Scientist: A tryptophan sits in a loop at this site, on a carboxymuconolactone decarboxylase-like domain-containing protein from Bradyrhizobium.

The target sequence is MRVEPLIPPYSAHVQAELDLLPKSWLPPFQHYGLLGRDPRLLRAYRLGSVAYLDPGHITLRQREVFLLRVTGRCQNGFEWTLRVHYFADDAGVTEAQLHASVHGSADDACWESGDRILIRLADELHDTATIGDALWDDMRPVFTDEAVLQLILLAGHYRTNAYISKGLRVPVESRVKRPFPVPL

The starting nanobody, our initial baseline, is DVQLVESGGGLVQAGGSLRLSCAASGFHFAFSTLYWGRQAPGKGREWVSGIRGLLGTTAYASSVKGRFTISRDNAKNTLYLQMNNLKPEDTALYYCVKQGPYTNRLDYIDPDEDYWGQGTQVTVSS

A model of the two together, with the target as the first chain:
């Protein structure tokens, strides 16, 4: 790891920010320990994680299919394995869909019809940083404006997550059981 | 496997209070949207109160708002419903429910994807 995370005991400011994390995320994931080196950076990142994940504009399945693709396109095994550990079963994501989130495409037969637009969105944001007109026209009847904003903010937040975890060589969390899938 | 086990039901006089508990296992409790549903004799299932995972946003049916309080203890994987000022019309079998993945509405019952517990009986005498 290129930057070492803080370890307990934490300063009062760092402890106060970490205490606002969901209890199930404790002891804090390693990237929160890295960000704790500046409590203002930790606060900004934590608010993004908590606020963007469930403000209520998309379903659990929509969120997790989208984030599995966002993290999969970045080859971000750190976050991808956390998504699977906490959310994949509850979101109804199958083994074939887990594999396709990393190595497949929107056209794979394993996807439900509602999934494909999320895979397309993750891919276009990843490849071009924008949304093409054809995709935009397909999104308009499916998502509210607030849902579109949530999806965009999620894509950016989890791209930043990939820069932290991959750029600083943060290892996969020991708590996860399912490995990041290898190519067939 | 998802397990939801309700307790704390019973017979109570009108104006009384009860606290329902739901012991949960088989899923990541703190991240799940959970709710209480109820079914009165001869009636359909009614959504009562829900709590979102992560941020813990709550909502209540208009019939119970101001009288019932939903809460959760993530360390114990336990969902609660504090029921105050109980009325005879609150008489029902009360269920702890884990919301399925195909809705973003807190006040929605998905007949196909939601997981329901066995229920605990609440009877309010007049």
């Amino acid at each position: 790891m290129r930057v070492e995370p803080l370890i307990p005991p934490y300063s009062a400011h760092v402890q106060a920010e970490l205490d606002l994390l969901p209890k199930s995320w404790l002891p804090p994931f390693q990237h929160y320990g890295l960000l704790g080196r500046d409590p203002r950076l930790l606060r900004a990142y934590r608010l993004g994680s908590v606020a963007y994940l469930d403000p209520g504009h998309i379903t659990l399945r929509q969120r997790e299919v989208f984030l599995l693709r966002v993290t999969g396109r970045c080859q971000n095994g750190f976050e991808w394995t956390l998504r699977v550990h906490y959310f994949a079963d509850d979101a109804g994501v199958t083994e074939a869909q887990l594999h396709a989130s990393v190595h497949g495409s929107a056209d794979d037969a394993c996807w439900e019809s509602g999934d494909r637009i999320l895979i397309r969105l993750a891919d276009e944001l990843h490849d071009t940083a924008t949304i093409g007109d054809a995709l935009w026209d397909d999104m308009r009847p499916v998502f509210t404006d607030e849902a579109v904003l949530q999806l965009i903010l999620l894509a950016g937040h989890y791209r930043t997550n990939a820069y932290i975890s991959k750029g600083l060589r943060v290892p996969v969390e020991s708590r996860v059981k399912r490995p990041f899938p290898v190519p067939l | 496997d998802v397990q939801l086990v309700e307790s704390g039901g019973g017979l109570v006089q009108a104006g009384g209070s009860l606290r329902l508990s739901c012991a949960a296992s088989g899923f990541h409790f703190a991240f799940s949207t959970l709710y209480w549903g109820r079914q009165a004799p001869g009636k359909g299932r009614e959504w009562v109160s829900g709590i979102r995972g992560l941020l813990g946003t709550t909502a209540y049916a208009s019939s119970v708002k101001g009288r019932f309080t939903i809460s959760r203890d993530n360390a114990k994987n336990t969902l609660y419903l504090q029921m105050n000022n109980l009325k005879p019309e609150d008489t029902a079998l009360y269920y702890c429910v884990k919301q399925g993945p195909y809705t973003n509405r807190l006040d929605y019952i998905d007949p196909d994807e939601d997981y329901w517990g066995q229920g605990t009986q609440v009877t309010v005498s007049s």

Colleague: That is the target's Trp25, numbering each chain sequentially, without an antibody scheme. Every structure and binding outcome here is predicted, not measured.

Scientist: What does the nanobody swap Gly53Pro do to the interaction?

Colleague: It is predicted to tighten it, so this mutant becomes the baseline. Glycine in CDR2 only grazes target Asp54, whereas proline rests against it. The ring adds surface and may also stiffen the loop.

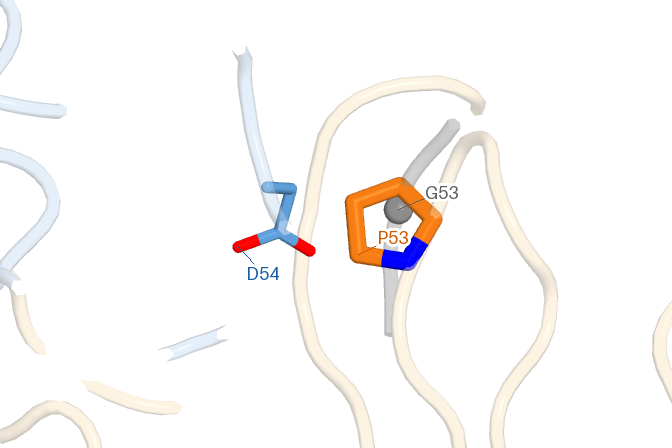
Gly53Pro beside target Asp54, with old side chains gray, new ones orange and target residues blue. In every panel, a dashed line is a polar contact in that particular model; the discussion ignores those that don't recur across predictions.

Scientist: How would you characterise Phe31Met + Thr33Arg + Thr103Gln?

Colleague: Very unfavourable in the prediction, so the baseline stays. In CDR1, methionine picks up target Pro22 but loses Ser24 and Tyr86. Arg33 gains a salt bridge to target Asp54, Gln103 remains peripheral, and CDR3's Asn104 lets go of target Gly56. The new charge pair apparently cannot offset the losses.

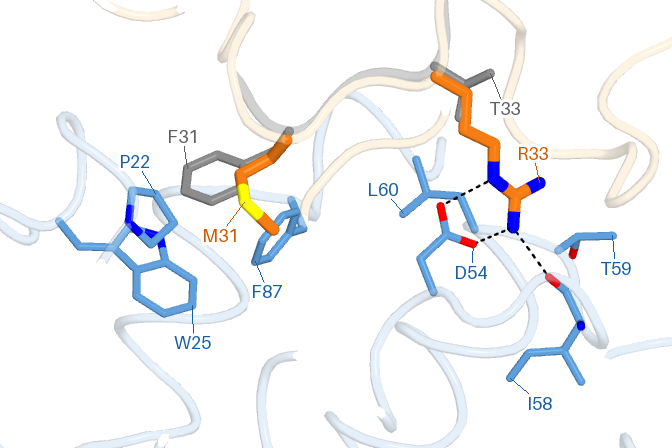
Phe31Met and Thr33Arg with target Pro22, Trp25, Asp54, Ile58 and Phe87.

Scientist: Is binding worse or better with His28Leu + Phe31Ile + Asn104Ala?

Colleague: Much worse, as modelled. Leu28 lacks histidine's hydrogen bond to the backbone of target His85, and Ile31 reaches Pro22 but misses Ser24 and Trp25. Alanine cannot make asparagine's hydrogen bonds to the target backbone at Gly56 and His57. Any of these could contribute.

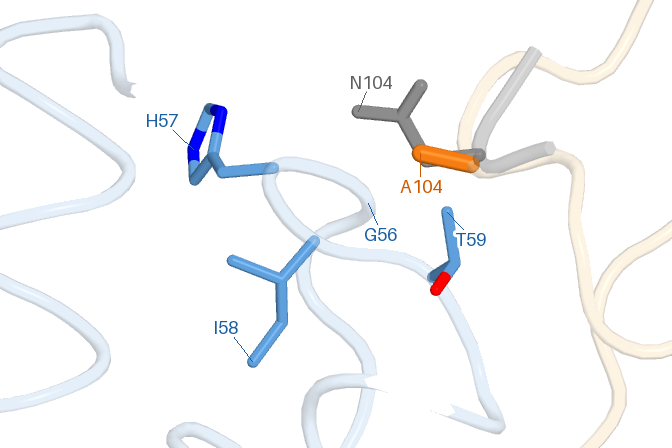
Asn104Ala beside target Gly56, His57, Ile58 and Thr59.

Scientist: What consequence do you predict for Thr103Glu?

Colleague: Probably weaker engagement, so it is set aside. Either side chain only skims target Thr59, but the neighbours suffer: binder Pro101 loses packing against Leu60 and Arg61, and Asn104 against His57. The effect may be indirect, through the shape of CDR3.

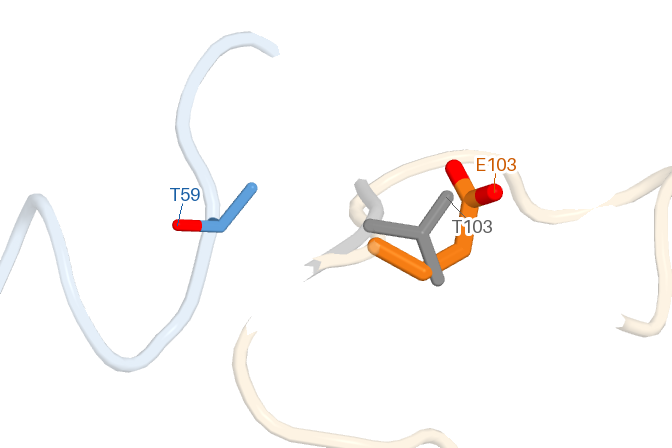
Thr103Glu near target Thr59.

Scientist: Stronger or weaker for Arg52Met + Tyr102Phe + Asn104Phe?

Colleague: Far weaker by prediction, with no reliable placement on the target. In the baseline, Arg52 pairs with target Asp54, Tyr102 hydrogen-bonds to Glu112, and Asn104 bonds to the target backbone. The replacements lack the polar groups for all those jobs.

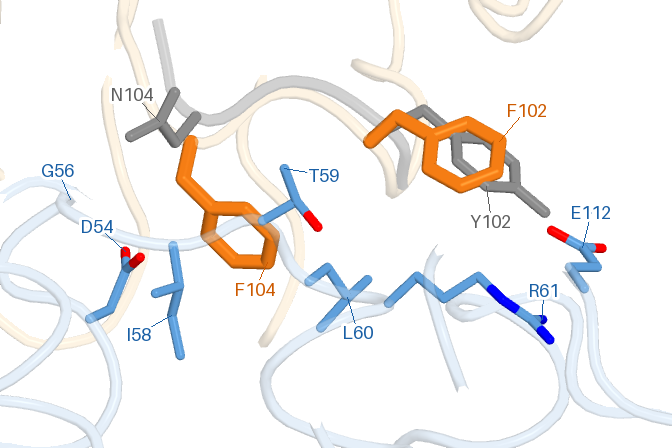
Asn104Phe and Tyr102Phe overlaid on the baseline pose, near target Gly56, Thr59, Arg61 and Glu112.

Scientist: True or false: Phe31Ile + Pro53Ser + Lys98Asn binds about as well as the baseline?

Colleague: False; predicted binding is far worse, and the pose is uncertain. The swaps remove the ring beside target Trp25, Tyr86 and Phe87, the proline against Asp54, and the lysine that forms a salt bridge with Asp90. Their shares cannot be separated.

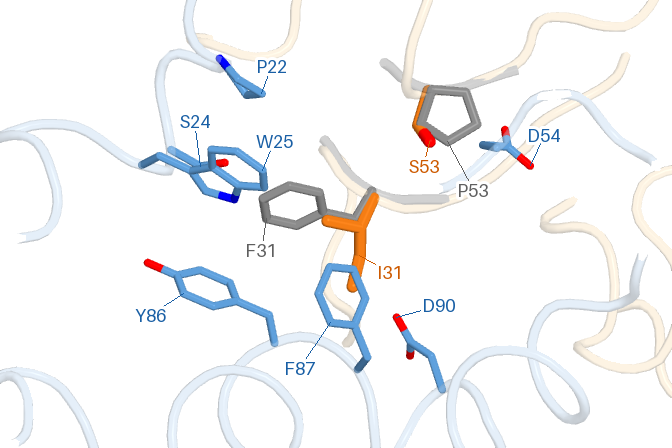
Phe31Ile and Pro53Ser overlaid on the baseline pose, near target Trp25, Asp54, Tyr86 and Phe87.

Scientist: What does Leu54Phe + Pro101Gln + Tyr102Met do to the interaction?

Colleague: It loosens it greatly in the model. Phe54 touches more of the target, and Gln101 keeps the backbone hydrogen bonds to Thr59 and Arg61, though it loses Leu60. Met102 gives up target Glu112, and the bridge from binder Lys98 to Asp90 disappears. Extra hydrophobic contact does not seem to compensate.

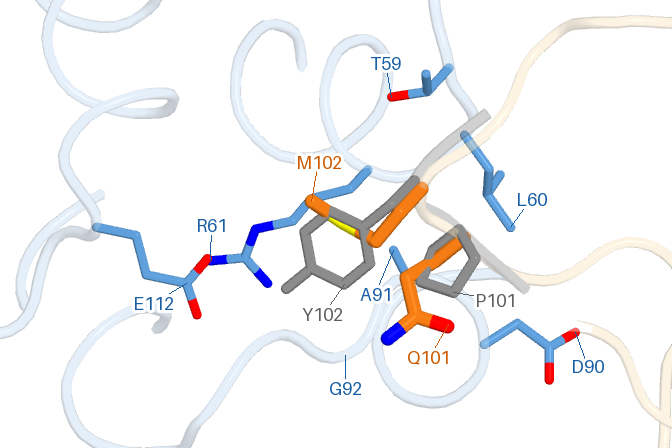
Pro101Gln and Tyr102Met with target Thr59, Leu60, Arg61, Ala91 and Glu112.

Scientist: And the effect of Phe31Leu + Ser32His + Thr103Glu?

Colleague: Favourable: predicted binding improves, and all three enter the baseline. Leucine keeps phenylalanine's partners and adds target Pro22. His32 packs against and hydrogen-bonds to target Asp90, which serine scarcely reaches. Binder Arg52 loses its salt bridge, while Leu54 gains a backbone hydrogen bond to target Asp54. Since Thr103Glu is unfavourable alone, the CDR1 pair is the likelier source of the gain.

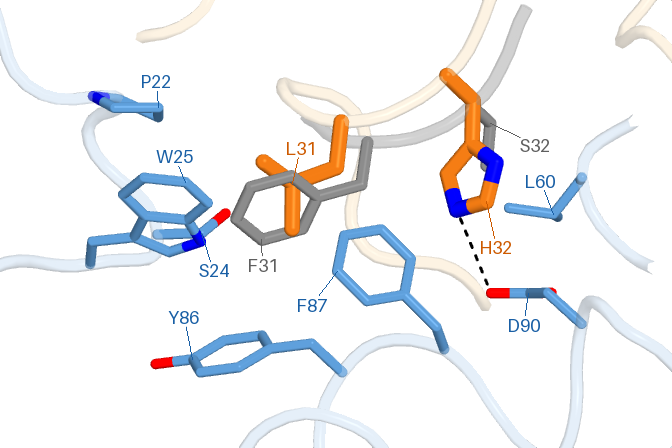
Phe31Leu and Ser32His with target Pro22, Trp25, Tyr86, Phe87 and Asp90.

Scientist: Worse or better with Ala30Gly + Gln99Arg + Asn104His?

Colleague: Better, as computed, and this mutant is the new baseline. Gly30 and Arg99 make no lasting target contact. His104 lies along the target from Gly56 to Thr59, without asparagine's backbone bonds. Binder Arg52 regains its bridge to Asp54, Leu54 loses its bond there, and Leu55 adds target Ala51. The histidine's packing may help, but it is not isolated.

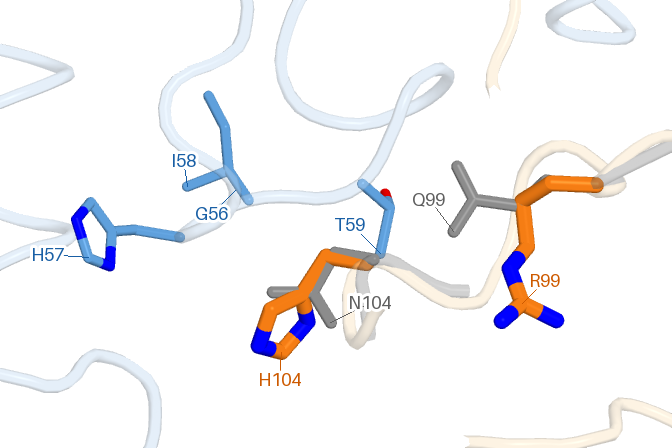
Asn104His and Gln99Arg with target Gly56, His57, Ile58 and Thr59.

Scientist: What do you expect from Phe27Asn + Leu31Arg + Leu55Ser?

Colleague: Probably much weaker engagement; no trustworthy pose emerges. Phe27 is marginal to the interface, but Leu31 sits among the target's aromatic rings and Leu55 covers Val50 and Ala51. Charged or polar replacements plausibly suit these greasy surfaces poorly.

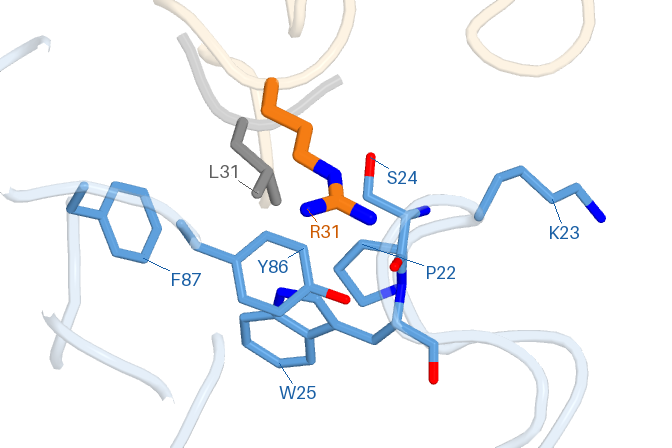
Leu31Arg overlaid on the baseline pose, near target Pro22, Trp25, Tyr86 and Phe87.

Scientist: Is Leu54Met + Pro101Glu + Tyr102Ser stronger or weaker?

Colleague: Much weaker in the prediction, which cannot settle on a pose. Baseline Leu54 contacts target Pro22, Val50 and Leu53, and methionine is a mild substitute. The other swaps look harsher: glutamate replaces a rigid ring beside target Ala91, and serine is probably too short for Glu112.

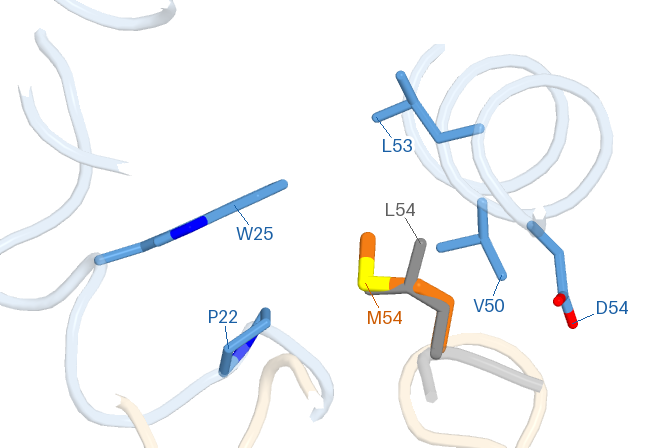
Leu54Met with target Pro22, Trp25, Val50, Leu53 and Asp54.

Scientist: Leu31Gly and the baseline bind about equally: true or false?

Colleague: False; the mutant is predicted to bind worse. Leucine contacts target Pro22, Ser24, Trp25, Tyr86 and Phe87, while glycine just brushes Phe87. Binder His32 moves into contact with that ring, but the patch seems to need filling from position 31.

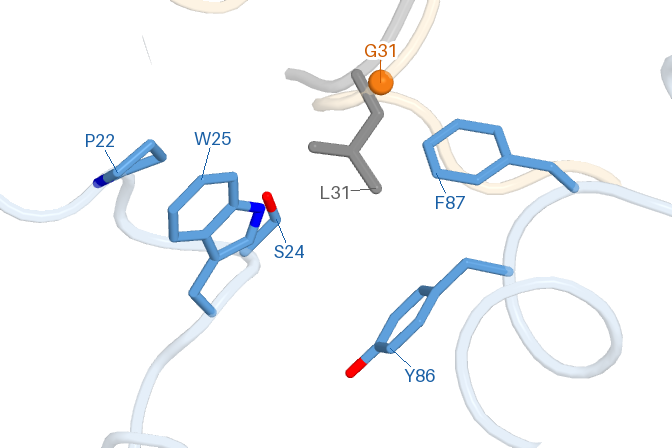
Leu31Gly with target Pro22, Ser24, Trp25, Tyr86 and Phe87.

Scientist: What does His32Arg + Pro101Ile + Tyr102Trp do?

Colleague: It sharply loosens the modelled interaction, leaving the binder's placement in doubt. The original residues meet target Asp90, the stretch from Thr59 to Arg61, and Glu112. Arginine could pair with aspartate in principle, but each replacement is larger, so crowding is one possible cause.

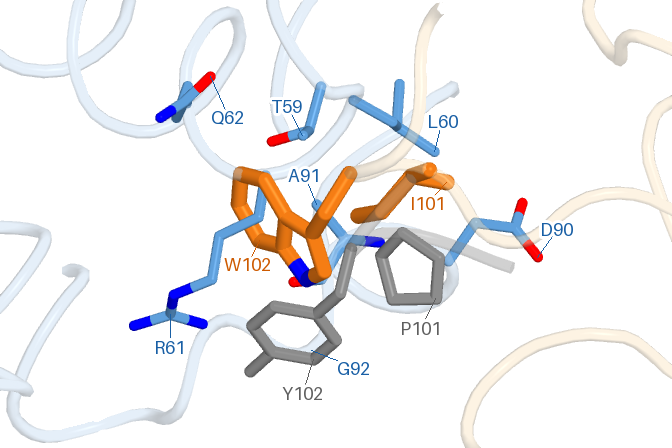
Pro101Ile and Tyr102Trp overlaid on the baseline pose, near target Thr59, Arg61, Asp90 and Ala91.

Scientist: How about Leu31Phe + Leu54Gly + Tyr102Ile?

Colleague: Predicted binding suffers badly, without a dependable pose. Phe31 docks in earlier designs, so I suspect the others more. Glycine removes the side chain against target Val50 and Leu53, and isoleucine has no hydroxyl for Glu112.

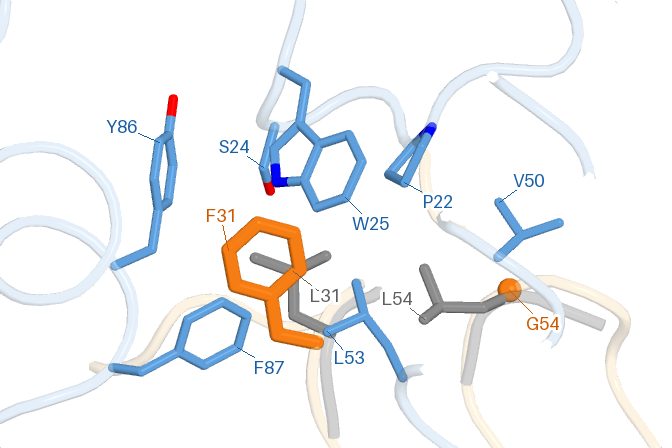
Leu31Phe and Leu54Gly overlaid on the baseline pose, near target Pro22, Trp25, Val50, Leu53 and Phe87.

Scientist: Worse or better with Leu31Phe + His32Ser + His104Asn?

Colleague: Worse, by prediction. These restore starting residues: Phe31 misses target Pro22, Ser32 loses the bond to Asp90, and Asn104 bonds to Gly56's backbone but leaves His57. That supports the leucine and histidines as a group.

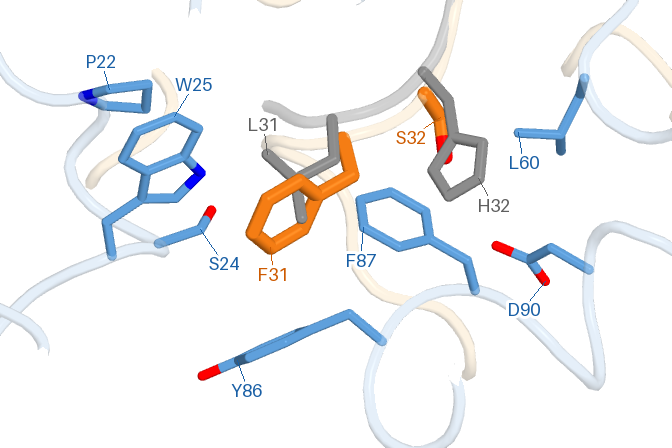
Leu31Phe and His32Ser with target Pro22, Trp25, Tyr86, Phe87 and Asp90.

Scientist: Your prediction for His28Asn + Tyr102Gly + His104Gly?

Colleague: Probably far weaker engagement. Asn28 only grazes target Ser24 and Tyr86. The glycines surrender the hold on target Arg61 and Glu112 and most contact from Gly56 to Thr59, and binder Arg52 loses its bridge. They may also make CDR3 floppier.

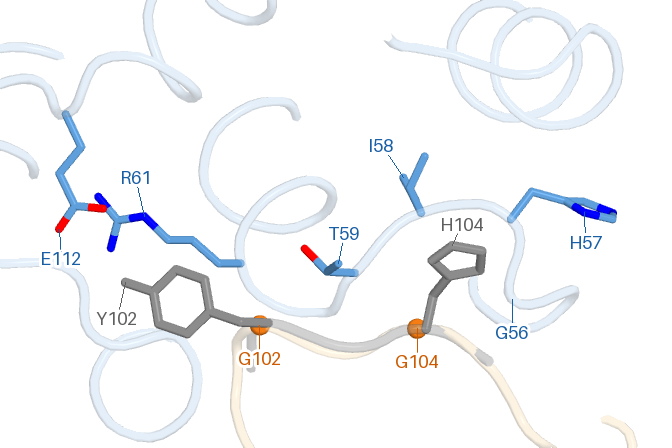
His104Gly and Tyr102Gly with target Gly56, His57, Ile58, Thr59, Arg61 and Glu112.

Scientist: Stronger or weaker with Leu31Val?

Colleague: Weaker, as modelled. Valine retains target Pro22, Trp25 and Phe87 but loses Ser24 and Tyr86. It is hydrophobic too, yet apparently too short to span the patch.

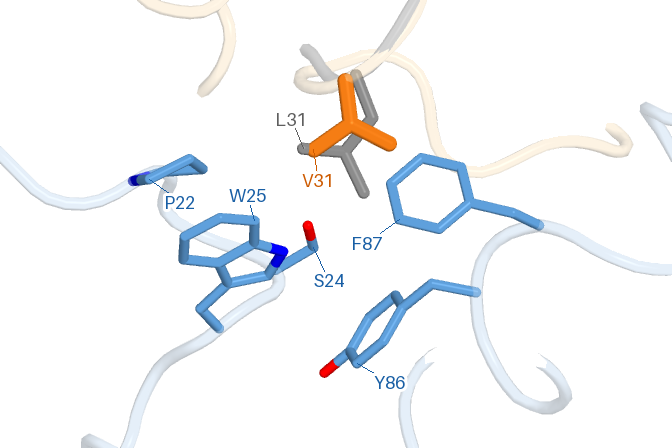
Leu31Val with target Pro22, Ser24, Trp25, Tyr86 and Phe87.

Scientist: Which design is best overall?

Colleague: The baseline carrying Ala30Gly + Phe31Leu + Ser32His + Gly53Pro + Gln99Arg + Thr103Glu + Asn104His. It is predicted to bind far better than the start, with a confidently modelled interface.

Its sequence is DVQLVESGGGLVQAGGSLRLSCAASGFHFGLHTLYWGRQAPGKGREWVSGIRPLLGTTAYASSVKGRFTISRDNAKNTLYLQMNNLKPEDTALYYCVKRGPYEHRLDYIDPDEDYWGQGTQVTVSS

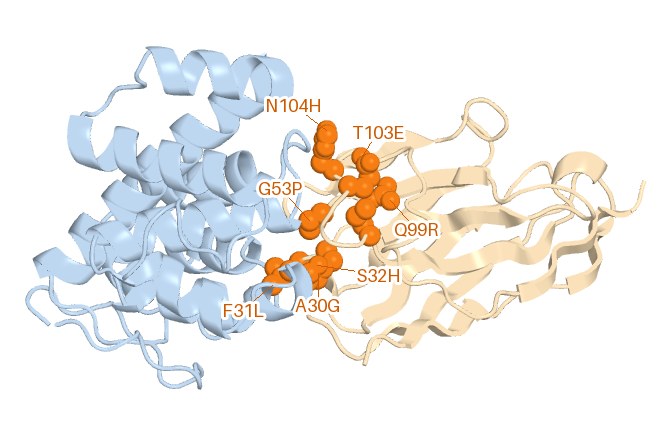
The final complex, target pale blue and binder pale orange, with side chains that differ from the start as orange spheres.

Scientist: So what does this target want from a binder?

Colleague: In CDR1, the predictions favour leucine at 31, spanning target Pro22, Trp25, Tyr86 and Phe87, with His28 alongside. Target Asp90 takes a hydrogen bond from His32 and a salt bridge from Lys98. In CDR2, they favour Arg52 and Pro53 against target Asp54, with Leu54 and Leu55 covering the hydrophobic surface around Val50. In CDR3, Pro101 supplies backbone bonds to target Thr59 and Arg61, Tyr102 reaches Glu112, and His104 lies along the Gly56 loop.

They disfavour shrinking position 31, making the leucines polar, removing the charges facing the aspartates, and replacing Pro101 or Tyr102. The warning about position 31 rests on single swaps; the others come from combined changes and are less certain.